# Variants of a minibinder against a bacterial DUF4325 domain-containing protein

Our target is a bacterial DUF4325 domain-containing protein: MEVMEKKVNISIARDFSRVPAGRYLTDGPYSGERFRDEQLIPALGSAEMVEIDLDGARGYGSSFLEEAFGGLLRKTRLSFATVKPRLHFISEEDPTLIDEIMEYMEDEAKRSK

We start from this 72-residue minibinder: SIDAEISRLDNQSNAALFELYARALAALRDYLKREGFSEEEQKKKTLALQWIFRKIMITNRRIFMGLRDYYQ

The predicted pose of the binder on its target:
């Protein structure tokens, strides 16, 4: 019998890097690929809701965000409809980051058709 | 390789947009404080600028994804 947590919180700044950057592992140690593989996918496997706090980091490049979240759909083959209700974002410093993330996941869902 | 050049231009473009965004936000925030706008008005006007730049950044990302797709 497998037990999943109800919710987990990931603070990118505290739990991953204050300076997330780059798309792939070859771009640096705090890339979107690494965040996806080491933090995001395991959290989705262990909890019903993954809360992602984007505040506190120096900033987020589009390559980081697209690989982390668009890349989530590519790597797991999960649909946007399945993933969207399981992610909750906190971004008080720049609320528009949430919209960018959603756009990349929507774009990836369209490409997967 | 073409992939390597696309990645280099993508990284340079992303860095330039972040720089412009940071400078534009700082200038707007300084102006709003100097002119005595309320905290709520400062947040609303700041959000409008953030949205404009977010759309630019998303478009820029889509351009480089398209370039990668075309040359694959």
């Amino acid at each position: 019998m497998e037990v999943m947590e109800k919710k987990v919180n990931i603070s990118i700044a505290r739990d991953f890097s204050r300076v997330p950057a780059g798309r792939y592992l070859t771009d640096g140690p705090y890339s979107g690929e690494r965040f996806r593989d080491e933090q995001l996918i395991p959290a989705l496997g262990s909890a019903e809701m993954v809360e992602i706090d984007l505040d506190g980091a120096r900033g987020y490049g589009s390559s980081f965000l697209e690989e982390a979240f668009g890349g989530l759909l590519r790597k797991t083959r999960l649909s946007f409809a399945t993933v969207k209700p399981r992610l909750h974002f906190i971004s008080e410093e720049d609320p528009t980051l949430i919209d960018e993330i959603m756009e990349y996941m929507e774009d990836e869902a369209k490409r997967s058709k | 390789s073409i992939d390597a050049e696309i990645s280099r231009l993508d990284n340079q473009s992303n860095a330039a947009l972040f720089e412009l965004y940071a400078r534009a936000l700082a200038a707007l925030r300084d102006y709003l404080k100097r002119e005595g706008f309320s905290e709520e008005e400062q947040k609303k006007k700041t959000l409008a600028l953030q949205w404009i730049f977010r759309k630019i950044m998303i478009t820029n990302r889509r351009i480089f994804m398209g370039l990668r797709d075309y040359y694959q």

Every structure and binding effect here is computed rather than measured.

## I58V/M65A

The I58V/M65A form of the binder is predicted to grip the target less tightly than the starting design, our first incumbent. Both mutations shrink hydrophobic side chains on the binder's second helix. Neither design has a reliable placement on the target, so contacts cannot tell us why.

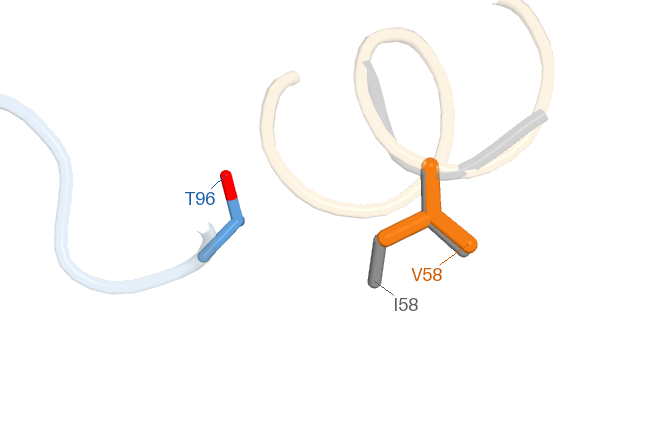
I58V near target Thr96, with the old binder laid onto the new pose, the old side chain gray, the new one orange and target residues blue. The close-ups each come from a single predicted structure, whose polar contacts are dashed; a bond that most other predictions lack is treated as absent in the text.

## Q50F/M57V

Computed against the incumbent, Q50F/M57V comes out negative for binding. On helix 2, a polar amide becomes an aromatic ring and a flexible methionine becomes a short, branched valine. The pose stays uncertain, and we keep the starting sequence.

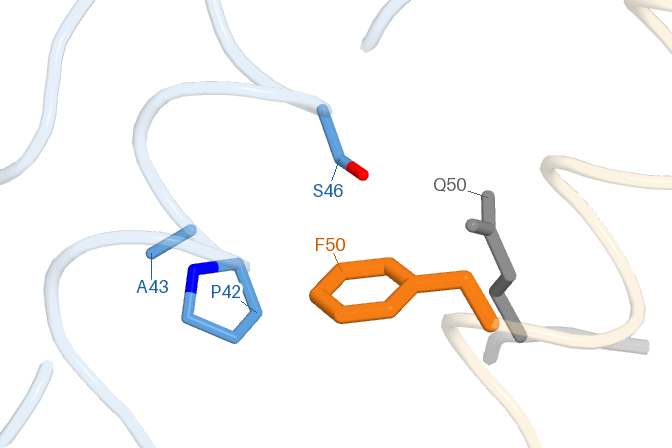
Q50F with target Pro42, Ala43 and Ser46, the old binder overlaid on the new pose.

## N14W/F18S

We score N14W/F18S, and the predicted verdict is a loss. This pair shifts aromatic bulk along helix 1, from position 18 to position 14. We have no trustworthy interface to interpret.

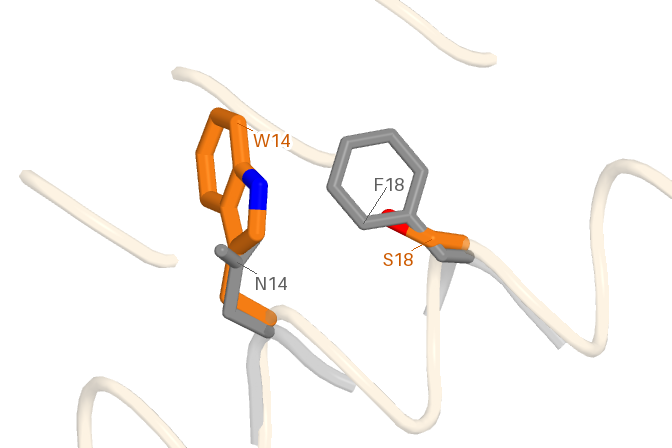
N14W/F18S, the old binder overlaid on the new pose, with no target residue near enough to draw.

## F18V/Q50K

Following F18V/Q50K, predicted binding is reduced. Helix 1 gives up a ring and helix 2 acquires a positive charge. The binder's placement remains unresolved, so the cause is open.

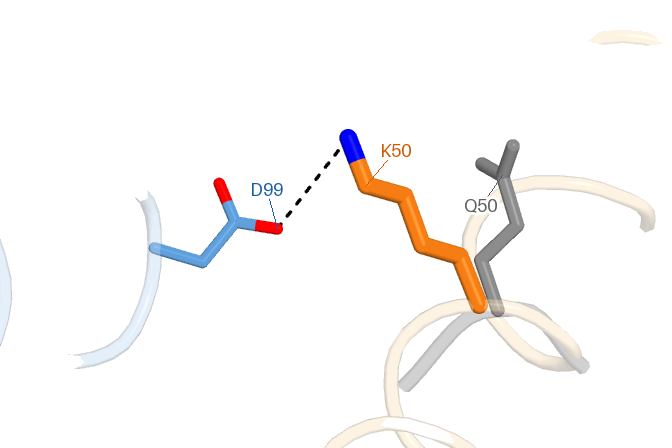
Q50K beside target Asp99, the old binder overlaid on the new pose.

## F18Y/L47K

The F18Y/L47K binder is expected to hold the target less tightly. It adds a hydroxyl to the ring at 18 and swaps a hydrophobic side chain for a charged one at 47, again without a dependable pose.

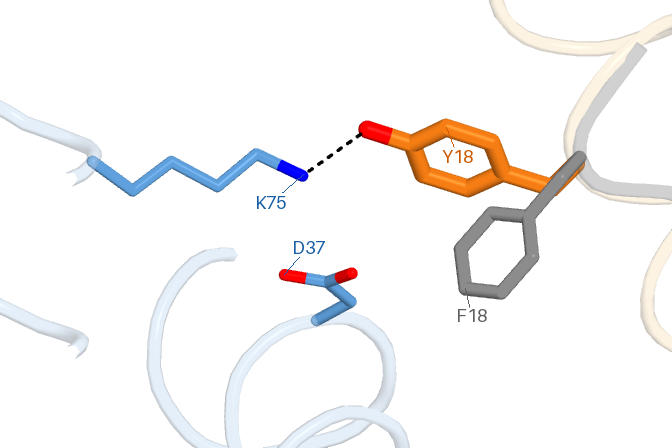
F18Y with target Asp37 and Lys75, the old binder overlaid on the new pose.

## R54N/R61M

For R54N/R61M versus the incumbent, the computed outcome is negative. Removing these positive charges from helix 2 does not settle the binder on the target, and we cannot say which mutation is responsible.

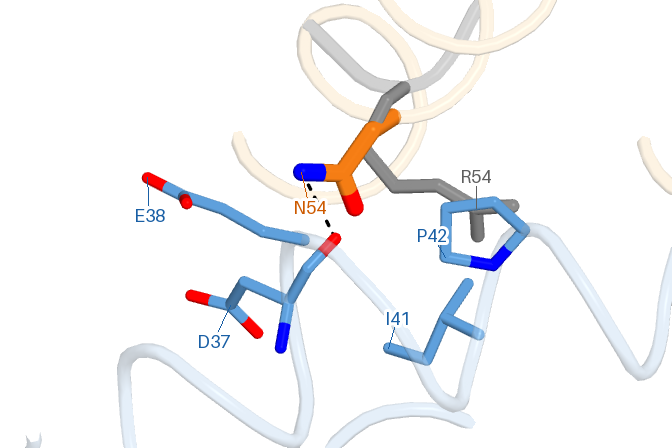
R54N with target Asp37, Glu38, Ile41 and Pro42, the old binder overlaid on the new pose.

## N14H/I58Y

Scoring N14H/I58Y gives a predicted loss. Each helix receives a polar aromatic side chain, yet the docking is still too uncertain to read. The starting design remains the incumbent.

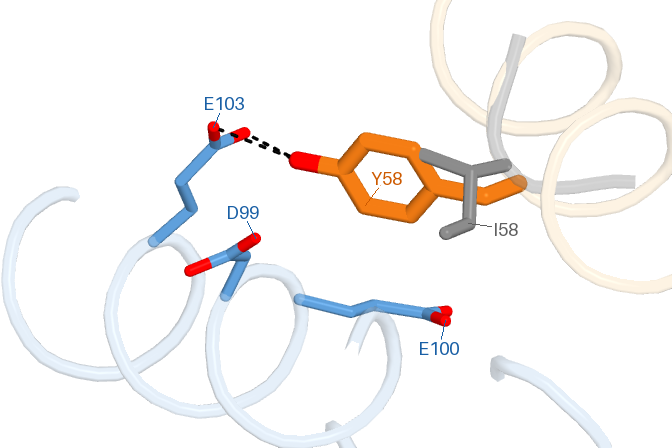
I58Y with target Asp99, Glu100 and Glu103, the old binder overlaid on the new pose.

## W51E

Following W51E, predicted binding is greatly enhanced. We now have a confident pose, with binder Glu51, on helix 2, resting against Thr96 in a target helix.

This mutation comes alone, so it earns the credit. That modest contact hardly explains the size of the gain, especially with acidic target Asp99 nearby. Perhaps the bulky tryptophan obstructs this arrangement, although we have no reliable earlier pose to check. We carry W51E forward.

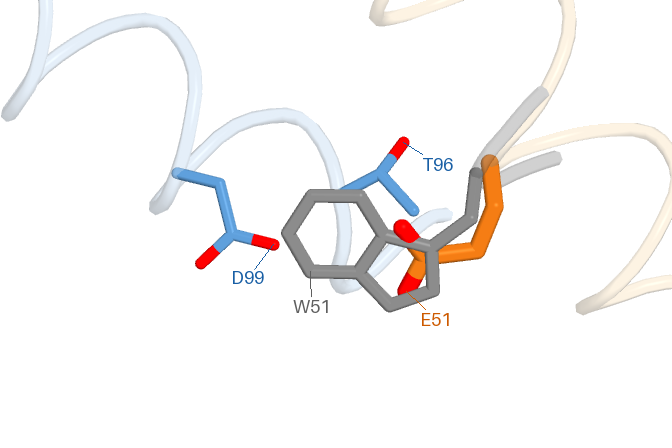
W51E with target Thr96 and Asp99.

## F18V/I58V

The F18V/I58V form is predicted to grip far more tightly. Binder Phe18 lies against the target loop at Arg58, Gly59 and Tyr60, whereas Val18 only grazes Tyr60 and Gly61. Binder Val58 keeps the isoleucine's packing against target Glu100, Glu103 and Tyr104.

Now consider the neighbours. Binder Asn11 gains a hydrogen bond to target Asp27, and binder Asn14 settles against target Gly61 and bonds to the Ser63 backbone. Binder Arg54 meanwhile loses its salt bridge to target Asp94, its hydrogen bond to Thr96 and its packing against Leu97.

Smaller side chains plausibly let helix 1 seat better. Both mutations appeared in losing pairs while Trp51 was present, so context seems to matter. We keep both, without knowing their separate shares.

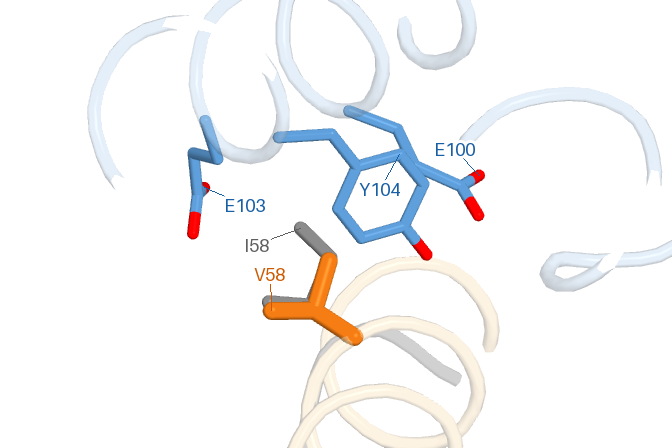
I58V with target Glu100, Glu103 and Tyr104.

## L47Q/R54L

Computed against the incumbent, L47Q/R54L is strongly negative for binding. In the incumbent, Leu47 rests on target Pro95, while binder Arg54 stretches along target Thr96, Asp99 and Glu100 and forms a salt bridge with Glu103. The variant has no reliable pose at all. The likely problem is mismatch, with a polar amide offered to a proline ring and a leucine to an acidic surface, though either could dominate.

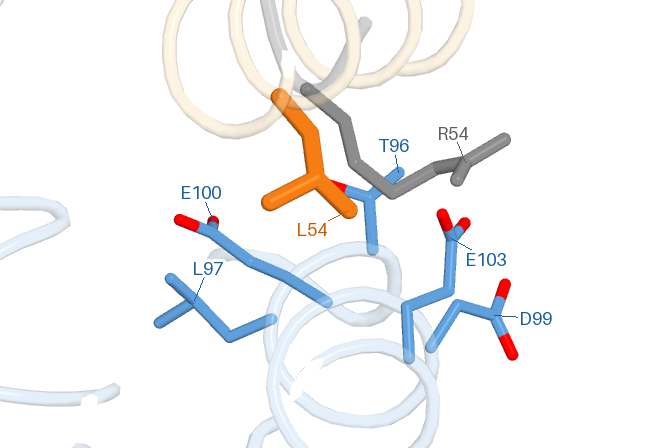
R54L with target Thr96, Leu97, Asp99, Glu100 and Glu103, the variant overlaid on the earlier design's pose.

## Y21K

We score Y21K, and the predicted verdict is a gain. On helix 1, Tyr21 makes a hydrogen bond to Asp94 in a target loop, and Lys21 turns this into a salt bridge. A flexible, positive side chain probably suits that carboxylate better.

Elsewhere, binder Glu19 pairs with target Arg58, and binder Met57 takes over from Val58 in packing against target Glu100. Y21K joins the incumbent.

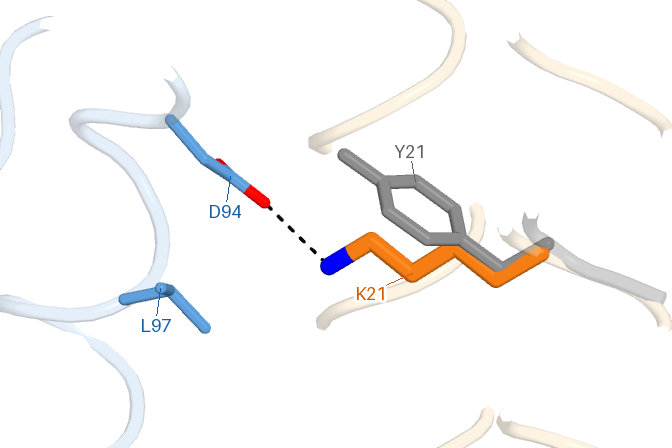
Y21K with target Asp94 and Leu97.

## E51L/M57Y

Following E51L/M57Y, predicted binding is sharply reduced. Binder Leu51 still meets target Thr96 and removes a like charge near Asp99, which sounds helpful. But where binder Met57 lies against target Glu100, Tyr57 only brushes that residue and target Tyr60.

Packing also disappears between binder Arg54 and target Glu100, and between binder Val58 and target Tyr104. Helix 2 appears to fit less well, despite a new salt bridge from its Arg61 to target Asp107.

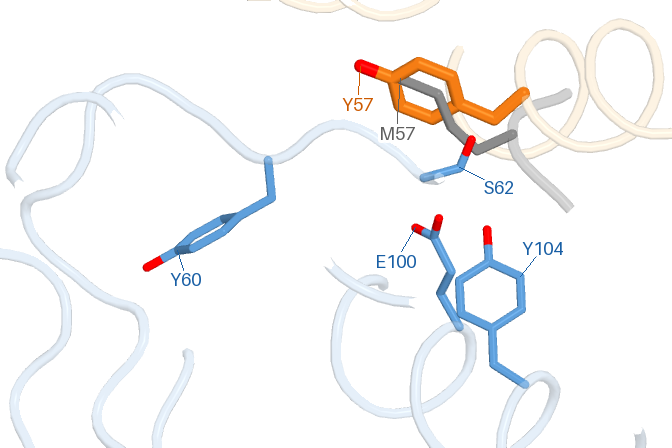
M57Y with target Tyr60, Ser62, Glu100 and Tyr104.

## Q50S/D69E

The Q50S/D69E binder is expected to hold on less tightly. Binder Gln50 hydrogen-bonds to the backbone of target Glu93 and leans on Asp94, while the shorter serine touches Thr96 instead. At binder position 69, either acid forms a salt bridge with target Arg111. Lost reach at 50 is therefore the likelier cause, although it is not tested alone.

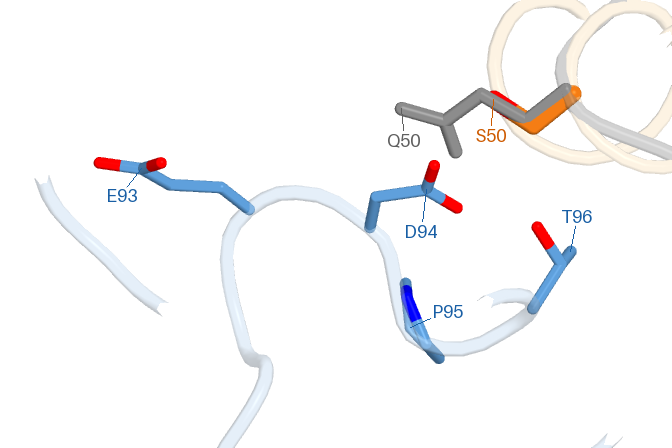
Q50S with target Glu93, Asp94, Pro95 and Thr96.

## E51M/V58H

For E51M/V58H versus the incumbent, the computed outcome is negative. Binder Met51 scarcely reaches target Thr96, and binder His58 trades the valine's packing against target Glu103 and Tyr104 for a hydrogen bond to Glu103.

Binder Arg54 and Met57 both lose their packing against target Glu100. New contacts, including a salt bridge from binder Arg61 to target Asp107, apparently cannot make up for the looser fit.

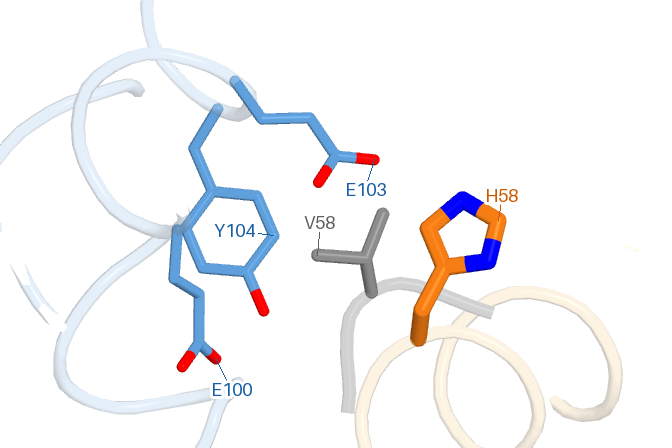
V58H with target Glu100, Glu103 and Tyr104.

## N14Y/D69Y

Scoring N14Y/D69Y gives a large predicted loss. Binder Asn14 fits against target Gly61 and hydrogen-bonds to the backbones and side chains of Ser62 and Ser63. Tyr14 instead lies against target Val19, Pro20, Ala21, Gly59 and Tyr60, bonding to backbone there, and the binder adopts a different pose.

Binder position 69 also exchanges its salt bridge with target Arg111 for packing and a hydrogen bond with Asp107. A ring may be too large for the asparagine's niche, but both mutations could contribute.

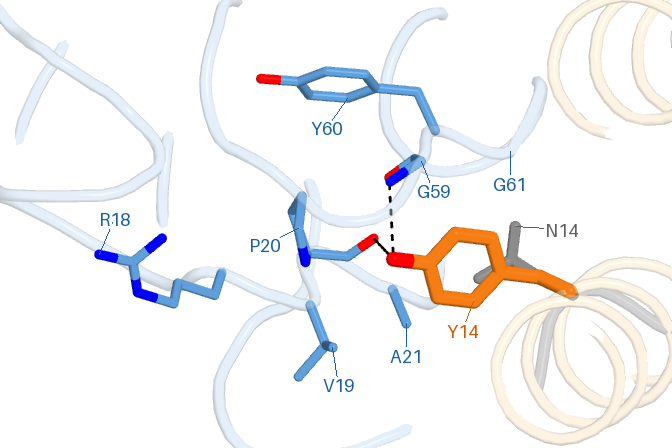
N14Y with target Arg18 to Ala21 and Gly59 to Gly61, the old binder overlaid on the new pose.

## E51D/M57Y

Following E51D/M57Y, modelled binding is reduced. Binder Asp51 keeps the charge but only skims target Thr96, while binder Tyr57 this time preserves packing against target Glu100. Binder Arg61 leaves target Ser62 for a salt bridge with Glu66, approaching positive Arg74, and binder Glu19 loses its pairing with target Arg58.

Both Tyr57 variants fare worse, which casts suspicion on that ring, but both also replace Glu51.

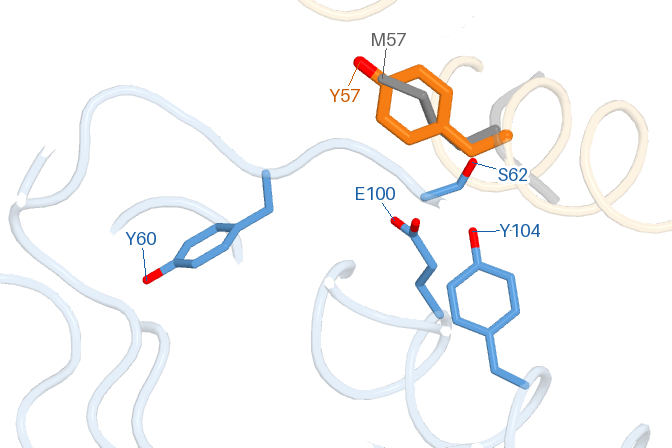
M57Y with target Tyr60, Ser62, Glu100 and Tyr104.

## D10E/R61D

The D10E/R61D form is predicted to grip more tightly. Think about target Arg23: in the incumbent, binder Asp10 hardly reaches it, and binder Arg61 puts another positive charge beside it. Now the longer Glu10 and the charge-reversed Asp61 both form salt bridges with it.

Glu10 also packs against target Ser63. Asp61 gives up the arginine's contacts with target Ser62 and Ser63 and sits near negative Glu66, though binder Asn60 picks up a hydrogen bond to Ser62. Complementing Arg23 seems to outweigh the costs, and we carry both mutations forward.

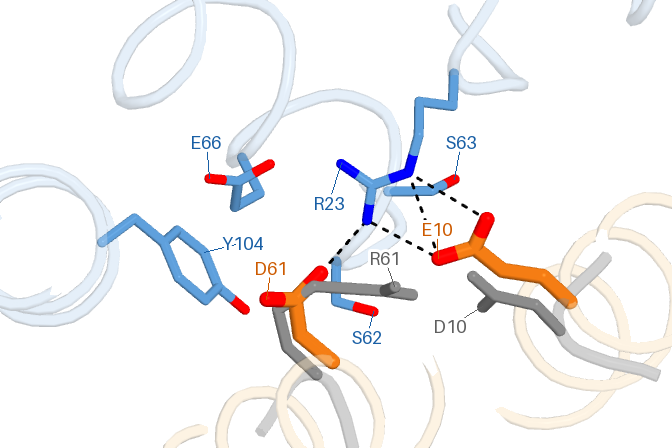
D10E/R61D with target Arg23, Ser62, Ser63, Glu66 and Tyr104.

## N11R/V58R

Computed against the incumbent, N11R/V58R is essentially flat for binding. Binder Arg11 converts a hydrogen bond with target Asp27 into a salt bridge. Binder Arg58 pairs with target Glu103 and Asp107, but the valine's packing against Tyr104 goes, as does the bridge from binder Arg62 to target Glu103. Gains and losses may simply cancel, and the incumbent stays.

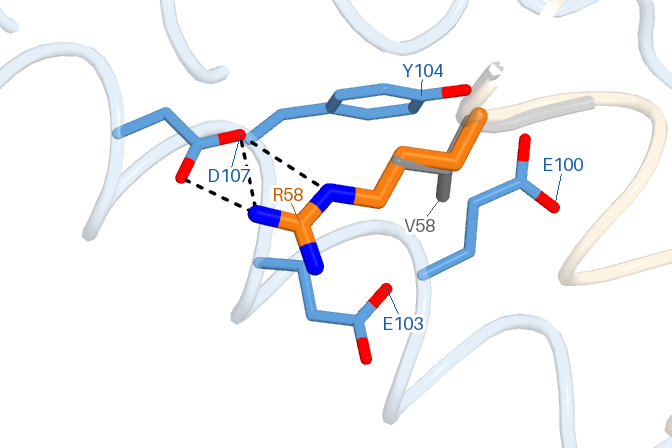
V58R with target Glu100, Glu103, Tyr104 and Asp107.

## N14D/M65S

We score N14D/M65S, and the predicted verdict is roughly neutral. Binder Asp14, similar in size to asparagine, still fits against target Gly61 and bonds to Ser62 and Ser63, though no longer to the Ser62 backbone. Binder Met65 makes only glancing contacts, so serine probably sacrifices little. Neither mutation is kept.

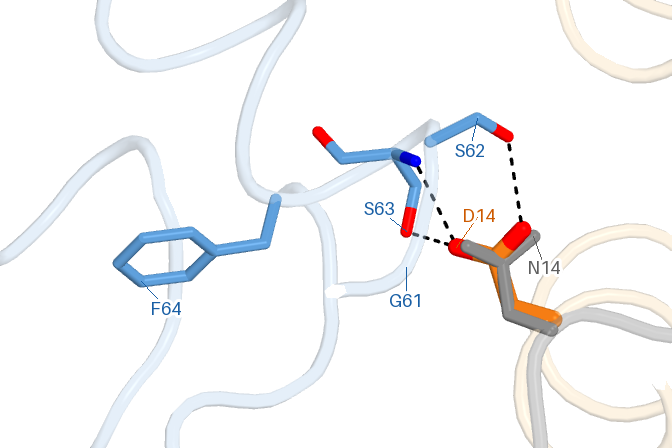
N14D with target Gly61, Ser62, Ser63 and Phe64.

## D10E/F18V/Y21K/W51E/I58V/R61D

Our best design combines these mutations and is predicted to bind far better than the start, with a confidently modelled interface.

Here is its sequence: SIDAEISRLENQSNAALVELKARALAALRDYLKREGFSEEEQKKKTLALQEIFRKIMVTNDRIFMGLRDYYQ

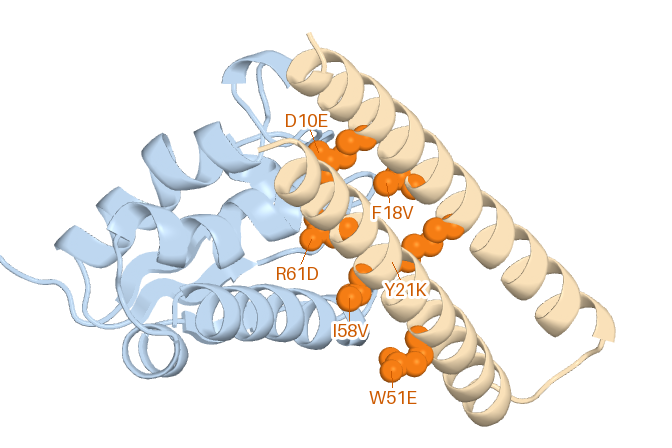
The whole final complex, with the target pale blue, the binder pale orange and side chains that differ from the start as orange spheres.

So what does this target want? On binder helix 1, the predictions favor an acid at 10 long enough to reach target Arg23, a polar partner at 11 for target Asp27, and a compact asparagine or aspartate at 14 for target Ser62 and Ser63. In this pose they also favor a small valine at 18 beside target Gly59, and lysine at 21 for target Asp94.

On helix 2, they favor Leu47 against target Pro95, Gln50 reaching the target Glu93 backbone, and Arg54 and Arg62 facing the acidic target helix around Glu103. Binder Met57 and Val58 supply packing against target Glu100, Glu103 and Tyr104, while an acid at 61 complements target Arg23. Glutamate is the best-supported choice at 51, although its contacts do not explain why.

The predictions argue against tryptophan at binder position 51. More tentatively, because these mutations come in pairs, they argue against large rings at 14 or 57, a short side chain at 50, and giving up Leu47 and Arg54. Extra salt bridges bring no predicted benefit here when the packing around binder positions 57 and 58 is lost along the way.